User: The target is a fimbrial protein with this sequence: MIKQLTLASAITAAMALAPLTAHAFDGTVTITGTLSGATCDVKINNGSNNATVGLPGVSASTLSSKGATTGATNFTIALSNCTNATGKSVRTFFEAGPNVNTADGTLTNRAVSNAATNVSVQLLDIDGYALKAGDASQRNPSKTSVPIVNNGATMVYGAQYYAQGAATAGDVSTSVTYSIDYL
The starting design is a 73-residue minibinder: DKEELLKIVDEIEESYTESFPKTKAALKRLGKEIAAKTDDKEIAELWHEMWVSLHLQVFEMRRLFKEMRRALQ

Computed backbone of the complex, before any changes:
């Protein structure tokens, strides 16, 4: 009984005393796929069709005015075992949803405690340019699509912090759903 | 002179941005031709590696251009 209390106290104290790494942001994006009409198996970062992408810790000073961005982190959406896909290409559509800011297509911060303010998550398309989640511009014919080769395709996307104004330190947590466009 | 260095960074980024679409288009054509002409899995895997590597490079270069500009301010 007493030995377990001392072990638990040490672990708790160690975690409580790690504030030295309390940078402005500890960010994650949860990416959730829709299942409708899937002709391929989908993996995000070689995991599952639902995944959490970690963004690096950054200083709030890097996000001092609206439009500032930092912490760009790539992730992959890989399709495999595609059926009825000969000659087709693919592209991800990031869906509108409760976390999507319809004005700029960024993902609003939904951290439940210690939330950073004036910061959202901006998605980056296959070419590394900002994309607007929920917006039809993701489907413009000029946007890159990926050919299916040997019944597979891998798309490279990104996520980054986006300042809505002078950001304040805290946690960032958000989510977006996606579907696959077959072209 | 940081202003001169920034101009050089801008020139490099512009050149990179102008050249990338040609390489991407050629690589995309290669992928479509591979898909149409062979079932060889090694060739397909090499193409997938080229495609992923090309796009990972774009992400990294765009990030580095931004960081260089920040450091030169």
């Amino acid at each position: 009984m007493i030995k377990q209390l001392t072990l638990a106290s040490a672990i708790t104290a160690a975690m409580a005393l790690a504030p030295l790494t309390a940078h402005a942001f500890d960010g994650t994006v949860t990416i959730t796929g829709t299942l409708s009409g899937a002709t391929c198996d989908v993996k995000i970062n070689n995991g599952s069709n639902n995944a959490t992408v970690g963004l690096p810790g950054v200083s709030a000073s890097t996000l001092s005015s609206k439009g500032a961005t930092t912490g760009a982190t790539n992730f992959t959406i890989a399709l495999s075992n595609c059926t009825n896909a000969t000659g087709k290409s693919v592209r991800t559509f990031f869906e509108a949803g409760p976390n999507v800011n319809t004005a700029d297509g960024t993902l609003t911060n939904r951290a439940v405690s210690n939330a950073a303010t004036n910061v959202s998550v901006q998605l980056l398309d296959i070419d590394g340019y900002a994309l607007k989640a929920g917006d039809a511009s993701q489907r413009n014919p000029s946007k890159t699509s990926v050919p299916i080769v040997n019944n597979g395709a891998t798309m490279v996307y990104g996520a980054q912090y986006y300042a809505q104004g002078a950001a304040t330190a805290g946690d960032v947590s958000t989510s977006v759903t996606y579907s696959i466009d077959y072209l | 002179d940081k202003e001169e260095l920034l101009k050089i960074v801008d020139e490099i980024e512009e050149s990179y941005t102008e050249s990338f679409p040609k390489t991407k288009a050629a690589l995309k054509r290669l992928g479509k031709e591979i898909a149409a002409k062979t079932d060889d899995k090694e060739i397909a895997e090499l193409w997938h590696e080229m495609w992923v590597s090309l796009h990972l490079q774009v992400f990294e270069m765009r990030r580095l251009f931004k960081e260089m500009r920040r450091a030169l301010q």
Where do they meet?

Reply: Two binder helices lie across target strands and loops. On helix 1, K24 pairs with target D127, and K28 meets target S145 and P147. On helix 2, W47, H48 and W51 cover the target's T144–V149 loop, while H55, F59 and R62 line its L124–Y129 stretch. The structures and all effects on binding are computed predictions, not measurements.

User: What's G31W+R62L likely to do to binding?

Reply: Likely diminish it greatly, so the start remains the running best. Binder R62 hydrogen-bonds to target Y129 and the D127 backbone, which leucine's side chain cannot do. G31, on helix 1, grazes target V149 and may leave no room for tryptophan. The variant cannot be placed reliably, so both explanations are inferences.

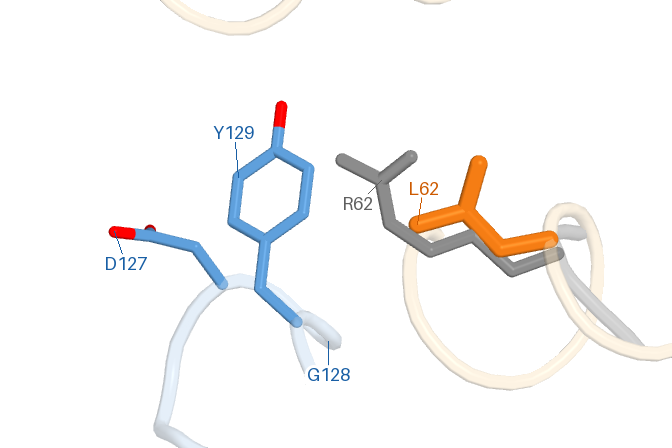
R62L is shown with the old side chain gray, the new one orange, and target D127, G128 and Y129 blue. Each close-up shows one of several predicted models, with close polar atoms joined by dashes; the text goes by what most predictions agree on, which may be fewer bonds.

User: Does K28E+W51Y make this a better binder?

Reply: No, a worse one is predicted. Glutamate loses the lysine's hydrogen bonds to target S145 and most of its contact with P147. Tyrosine keeps the tryptophan's packing against target V146 but not T144. Either swap could loosen the hold on this loop.

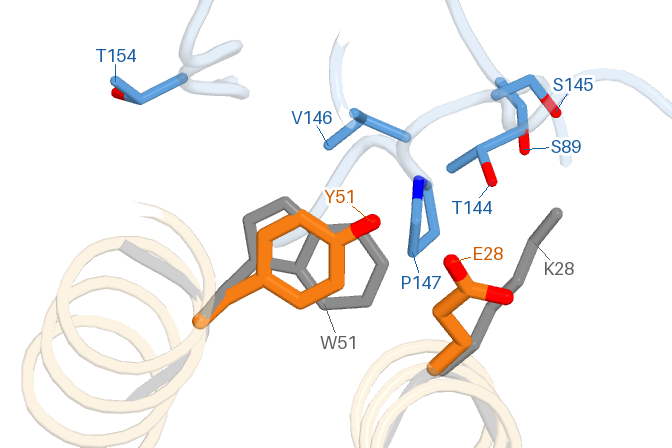
W51Y and K28E sit beside target T144, S145, V146 and P147.

User: Is K28T neutral as far as binding goes?

Reply: Yes, it is predicted to be neutral, and it isn't kept. Threonine gives up the bonds to target S145 but still rests on P147, while binder W51 gains contacts with target P147 and the T154 backbone. The S145 bonds appear dispensable or replaceable.

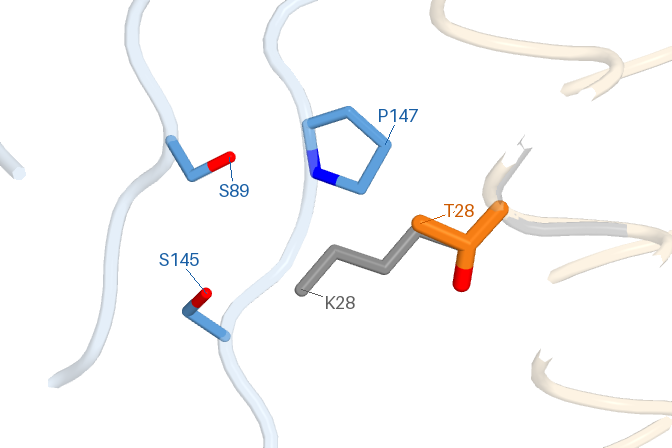
K28T is shown with target S89, S145 and P147.

User: What's H48N+K66T likely to do to binding?

Reply: Likely enhance it, and this variant becomes the running best. Binder position 48 trades packing and a backbone hydrogen bond at target V149 for a bond to T154. Farther along helix 2, threonine drops the lysine's bonds to target T69 and Q160. Binder R63 gains contact with target A72, while F59 leaves target V156. These mixed changes don't reveal which swap helps.

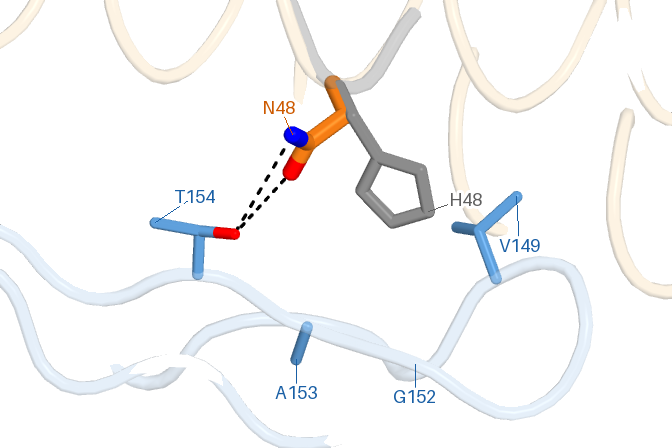
H48N lies near target V149, G152, A153 and T154.

User: Does W47L make it a better binder?

Reply: No, a far worse one in the prediction. The tryptophan spans target P147 and V149, whereas leucine reaches only V149, and binder K28 loses its bond to the target S145 backbone. Binder N48 and W51 gain contacts, apparently without compensating. A broad aromatic ring probably suits this nonpolar patch better than a small branched chain.

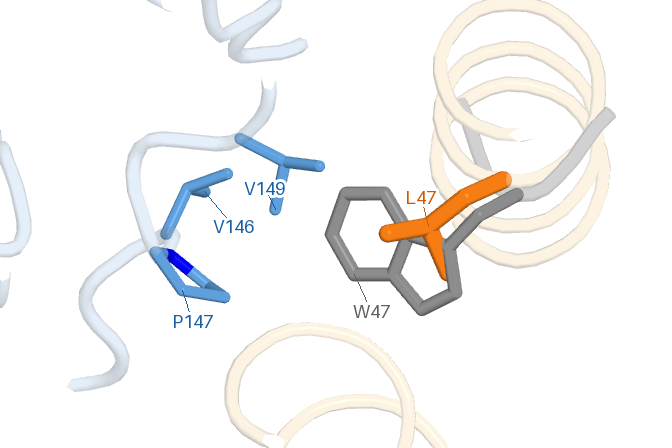
W47L faces target V146, P147 and V149.

User: Is N48H+F59H a neutral change for binding?

Reply: No, it's predicted to be beneficial, giving a new running best of F59H+K66T. The restored H48 regains target V149. Where F59 offers only packing, H59 still lies against target N74 and L124 and also hydrogen-bonds to N74 and the backbone of D125, I126 and G128. Binder V58 picks up target D127 too. A polar ring plausibly suits that exposed backbone, though this pair doesn't isolate it.

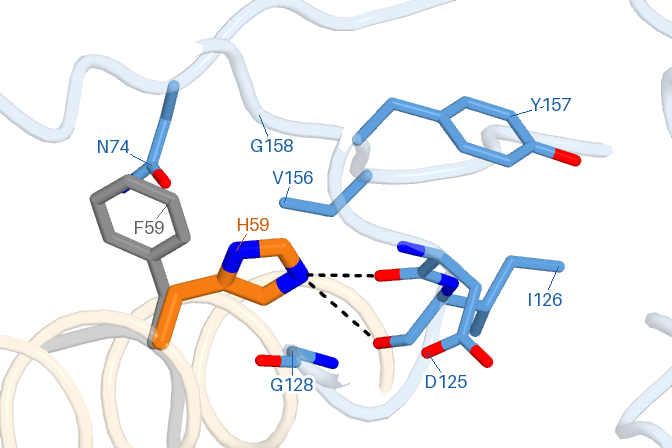
F59H sits among target N74, D125, I126, G128 and V156.

User: What's K24H+H48L likely to do to binding?

Reply: Likely diminish it. H24 still touches target T144 but loses the lysine's hydrogen bond there and its salt bridge to D127. L48 lets go of target V149 and only brushes T154. Losing polar contacts at either position could be responsible, despite new backbone bonds from binder W51 and H59.

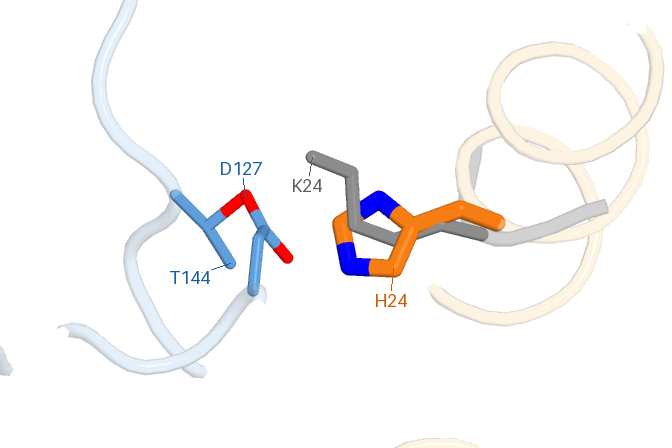
K24H is shown beside target D127 and T144.

User: Does K28H+K41A improve the binder?

Reply: No, its predicted binding is about the same, so neither swap is kept. H28 preserves the contact with target P147 and the bond to the S145 backbone, covering much of the lysine's role. Binder position 41, on helix 2, only skims target N150 with either side chain.

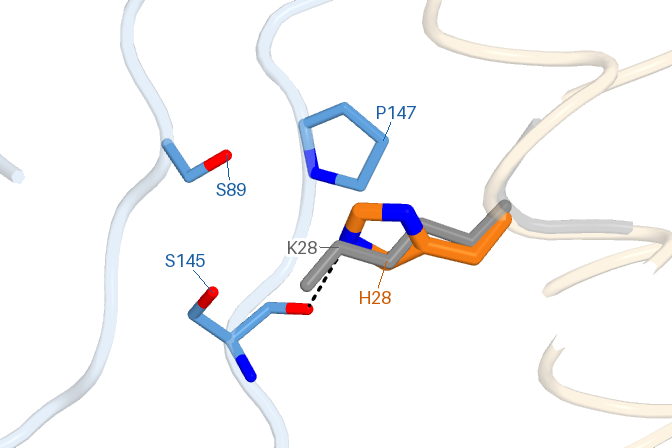
K28H lies near target S89, S145 and P147.

User: Is H59S+E67T neutral for binding?

Reply: No, it's predicted to be severely detrimental, with no dependable placement on the target. Serine is probably too small to bridge target N74 and the D125–G128 backbone as H59 does. The other swap removes binder E67, a helix 2 residue that hydrogen-bonds to target T70, so it may contribute too.

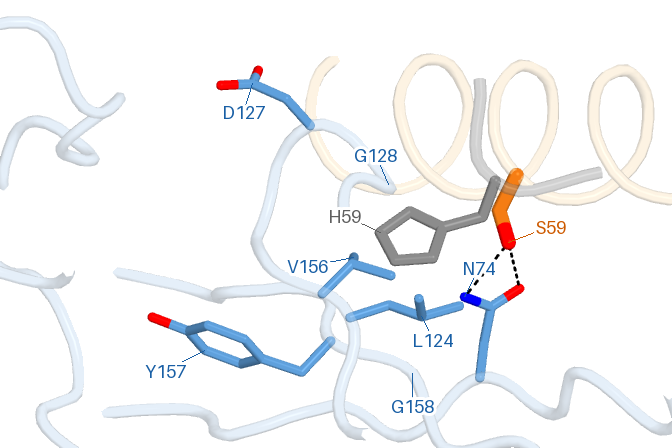
H59S is shown with target N74, L124, G128 and V156.

User: What's K32L+H59N likely to do to binding?

Reply: Likely diminish it sharply. On helix 1, leucine rests on target P147 just as K32 does. N59 keeps target N74 but loses the histidine's backbone bonds and its packing with L124, G128, V156 and Y157. Binder A35 and V58 also lose contacts. The missing ring seems the likelier cause.

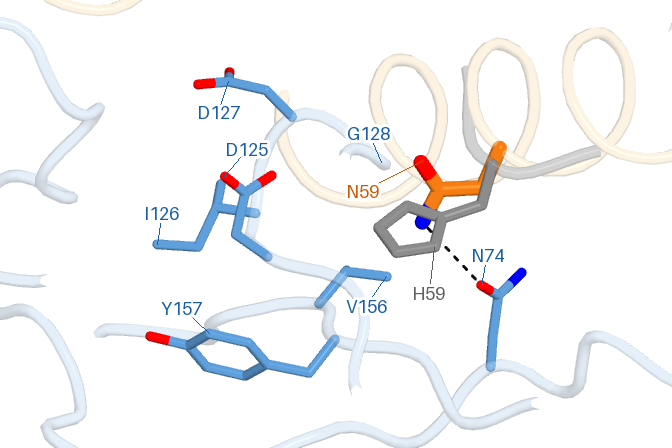
H59N sits among target N74, D125, I126, G128 and Y157.

User: Does P21N make this a better binder?

Reply: Yes, it's predicted to, and it joins F59H+K66T in the running best. Neither residue at this helix 1 position makes steady contact with the target. Binder F20 gains packing on target D127 and binder R70 bonds to the target T69 backbone, while binder K32 and E67 lose contacts. The effect looks indirect: proline lacks the backbone NH that helices use for hydrogen bonding, so replacing it may let this helix settle.

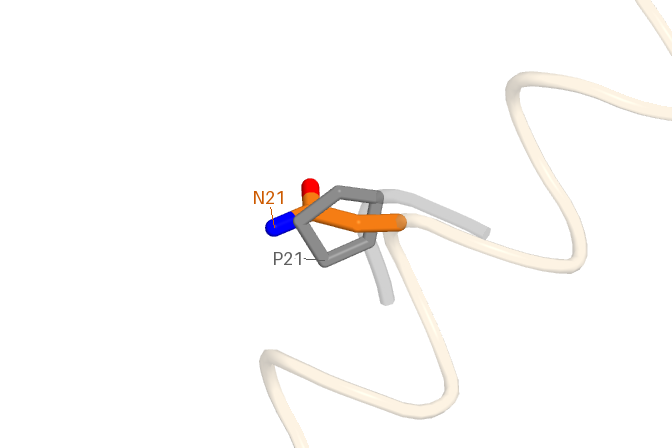
P21N is shown with no target residue close enough to draw.

User: Is H48E neutral as far as binding goes?

Reply: Yes, neutral as modelled, and H48 stays. Glutamate leaves target V149 to pack against and hydrogen-bond with T154. This position seems able to exchange one polar partner for another.

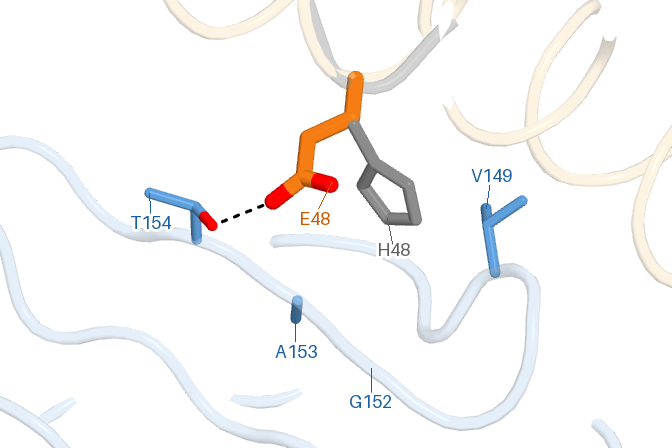
H48E lies beside target V149, G152, A153 and T154.

User: What's T66K likely to do to binding?

Reply: Likely nothing much, so T66 stays. Threonine hardly reaches target T69, and lysine restores hydrogen bonds to T69 and Q160. Such bonds may gain little over bonds to water. That also cautions against crediting K66T alone for the earlier improvement.

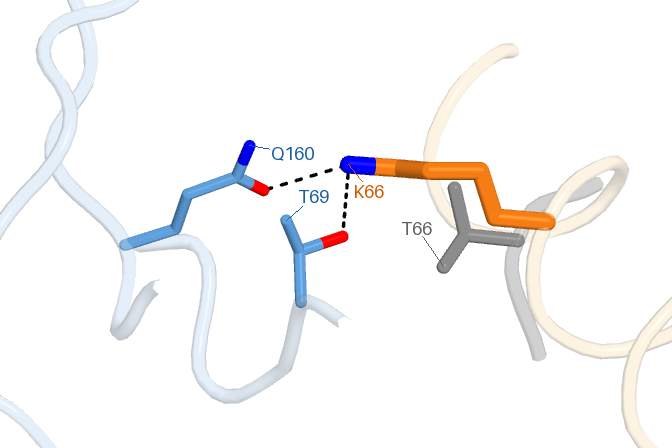
T66K is shown with target T69 and Q160.

User: Does H55D+H59N make it a better binder?

Reply: No, a much worse one is expected. D55 retains the histidine's packing on target I126 and V156 and adds a backbone bond to V156, but a charge beside those nonpolar residues may be costly. N59 bonds to target N74 and the G128 backbone without the ring's broad packing. Helix 1 loses contacts as well, and neither swap can be singled out.

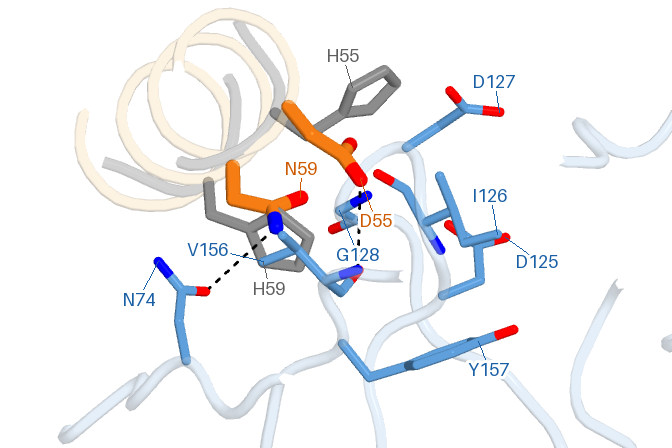
H59N and H55D face target N74, I126, G128 and V156.

User: Is K41R+H59F a neutral change for binding?

Reply: No, it's computed to be detrimental. Arginine, like K41, scarcely meets target N150. Phenylalanine fills much the same space as H59 but cannot hydrogen-bond to target N74 or the loop backbone. Together with the serine and asparagine variants, this suggests binder position 59 needs both a ring and polarity, although each variant carries a second swap.

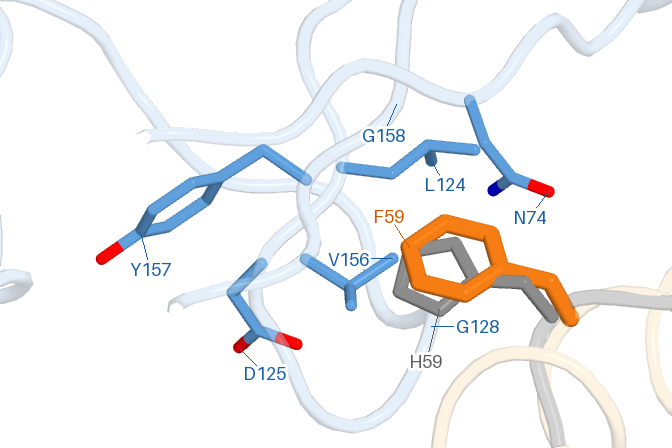
H59F sits among target N74, L124, G128, V156 and Y157.

User: What's R70K likely to do to binding?

Reply: Likely nothing, and the arginine stays. Near the end of helix 2, lysine keeps the hydrogen bond to the target T69 backbone but loses packing against target T62. Either long, basic side chain seems adequate.

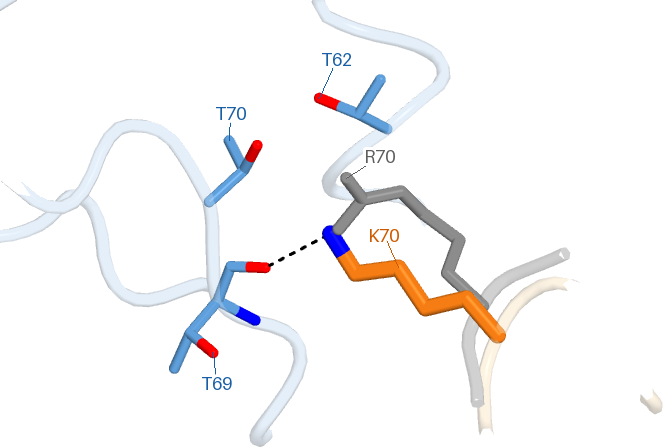
R70K lies near target T62, T69 and T70.

User: Does K24Q+H48N improve the binder?

Reply: No, predicted binding is essentially unchanged, as is the running best. Glutamine replaces the salt bridge to target D127 with a hydrogen bond and keeps the bond to T144. N48 again switches from target V149 to T154. Unlike K24H+H48L, this pair preserves hydrogen bonding at both positions, which may explain why it is tolerated.

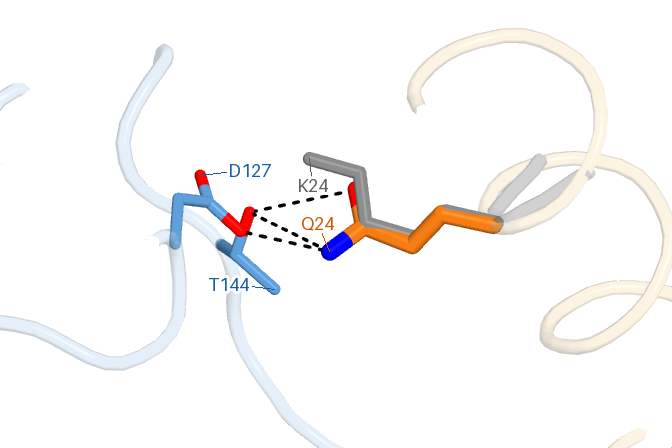
K24Q is shown beside target D127 and T144.

User: Is K28N neutral for binding?

Reply: Yes, it is expected to be neutral, and it isn't kept. Like threonine, asparagine loses the bonds to target S145 but stays against P147, which binder K32 and W51 now touch too. Covering that proline may matter more than bonding to the serine.

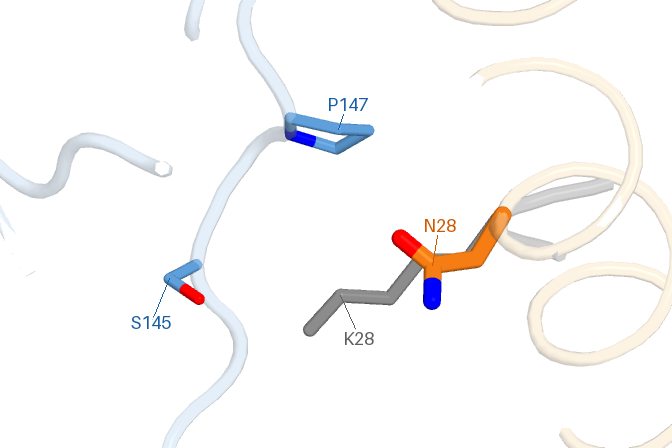
K28N sits next to target S145 and P147.

User: Which design comes out best overall?

Reply: The one carrying P21N+F59H+K66T, which has a confidently modelled interface and is predicted to bind far better than the start. Its sequence is: DKEELLKIVDEIEESYTESFNKTKAALKRLGKEIAAKTDDKEIAELWHEMWVSLHLQVHEMRRLFTEMRRALQ

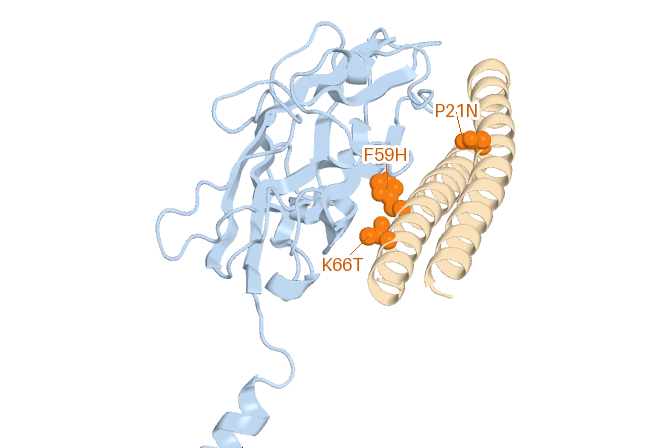
The whole final complex shows the target pale blue, the binder pale orange, and side chains that differ from the start as orange spheres.

User: What does this target want from a binder?

Reply: The predictions favor histidine at binder position 59, where it both packs and hydrogen-bonds between target N74 and the D125–G128 loop, and tryptophan at 47, across target P147 and V149. They also favor asparagine over proline at binder position 21, probably for the helix's sake.

On the less certain evidence of paired swaps, they support keeping binder G31, W51, H55 and R62, with lysine or glutamine at 24 to reach target D127 and T144. There is more freedom at binder position 48, which accepts histidine, asparagine or glutamate, and at 28, where the tolerated residues all lie against target P147. Binder position 66 takes threonine or lysine, and 70 takes arginine or lysine.

The predictions argue against shrinking W47 to leucine or stripping position 59 of either its ring or its polarity. Variants with bulk at 31, an acid at 28 or 55, or leucine at 48 or 62 also fare poorly, though a partner swap may be responsible in each case.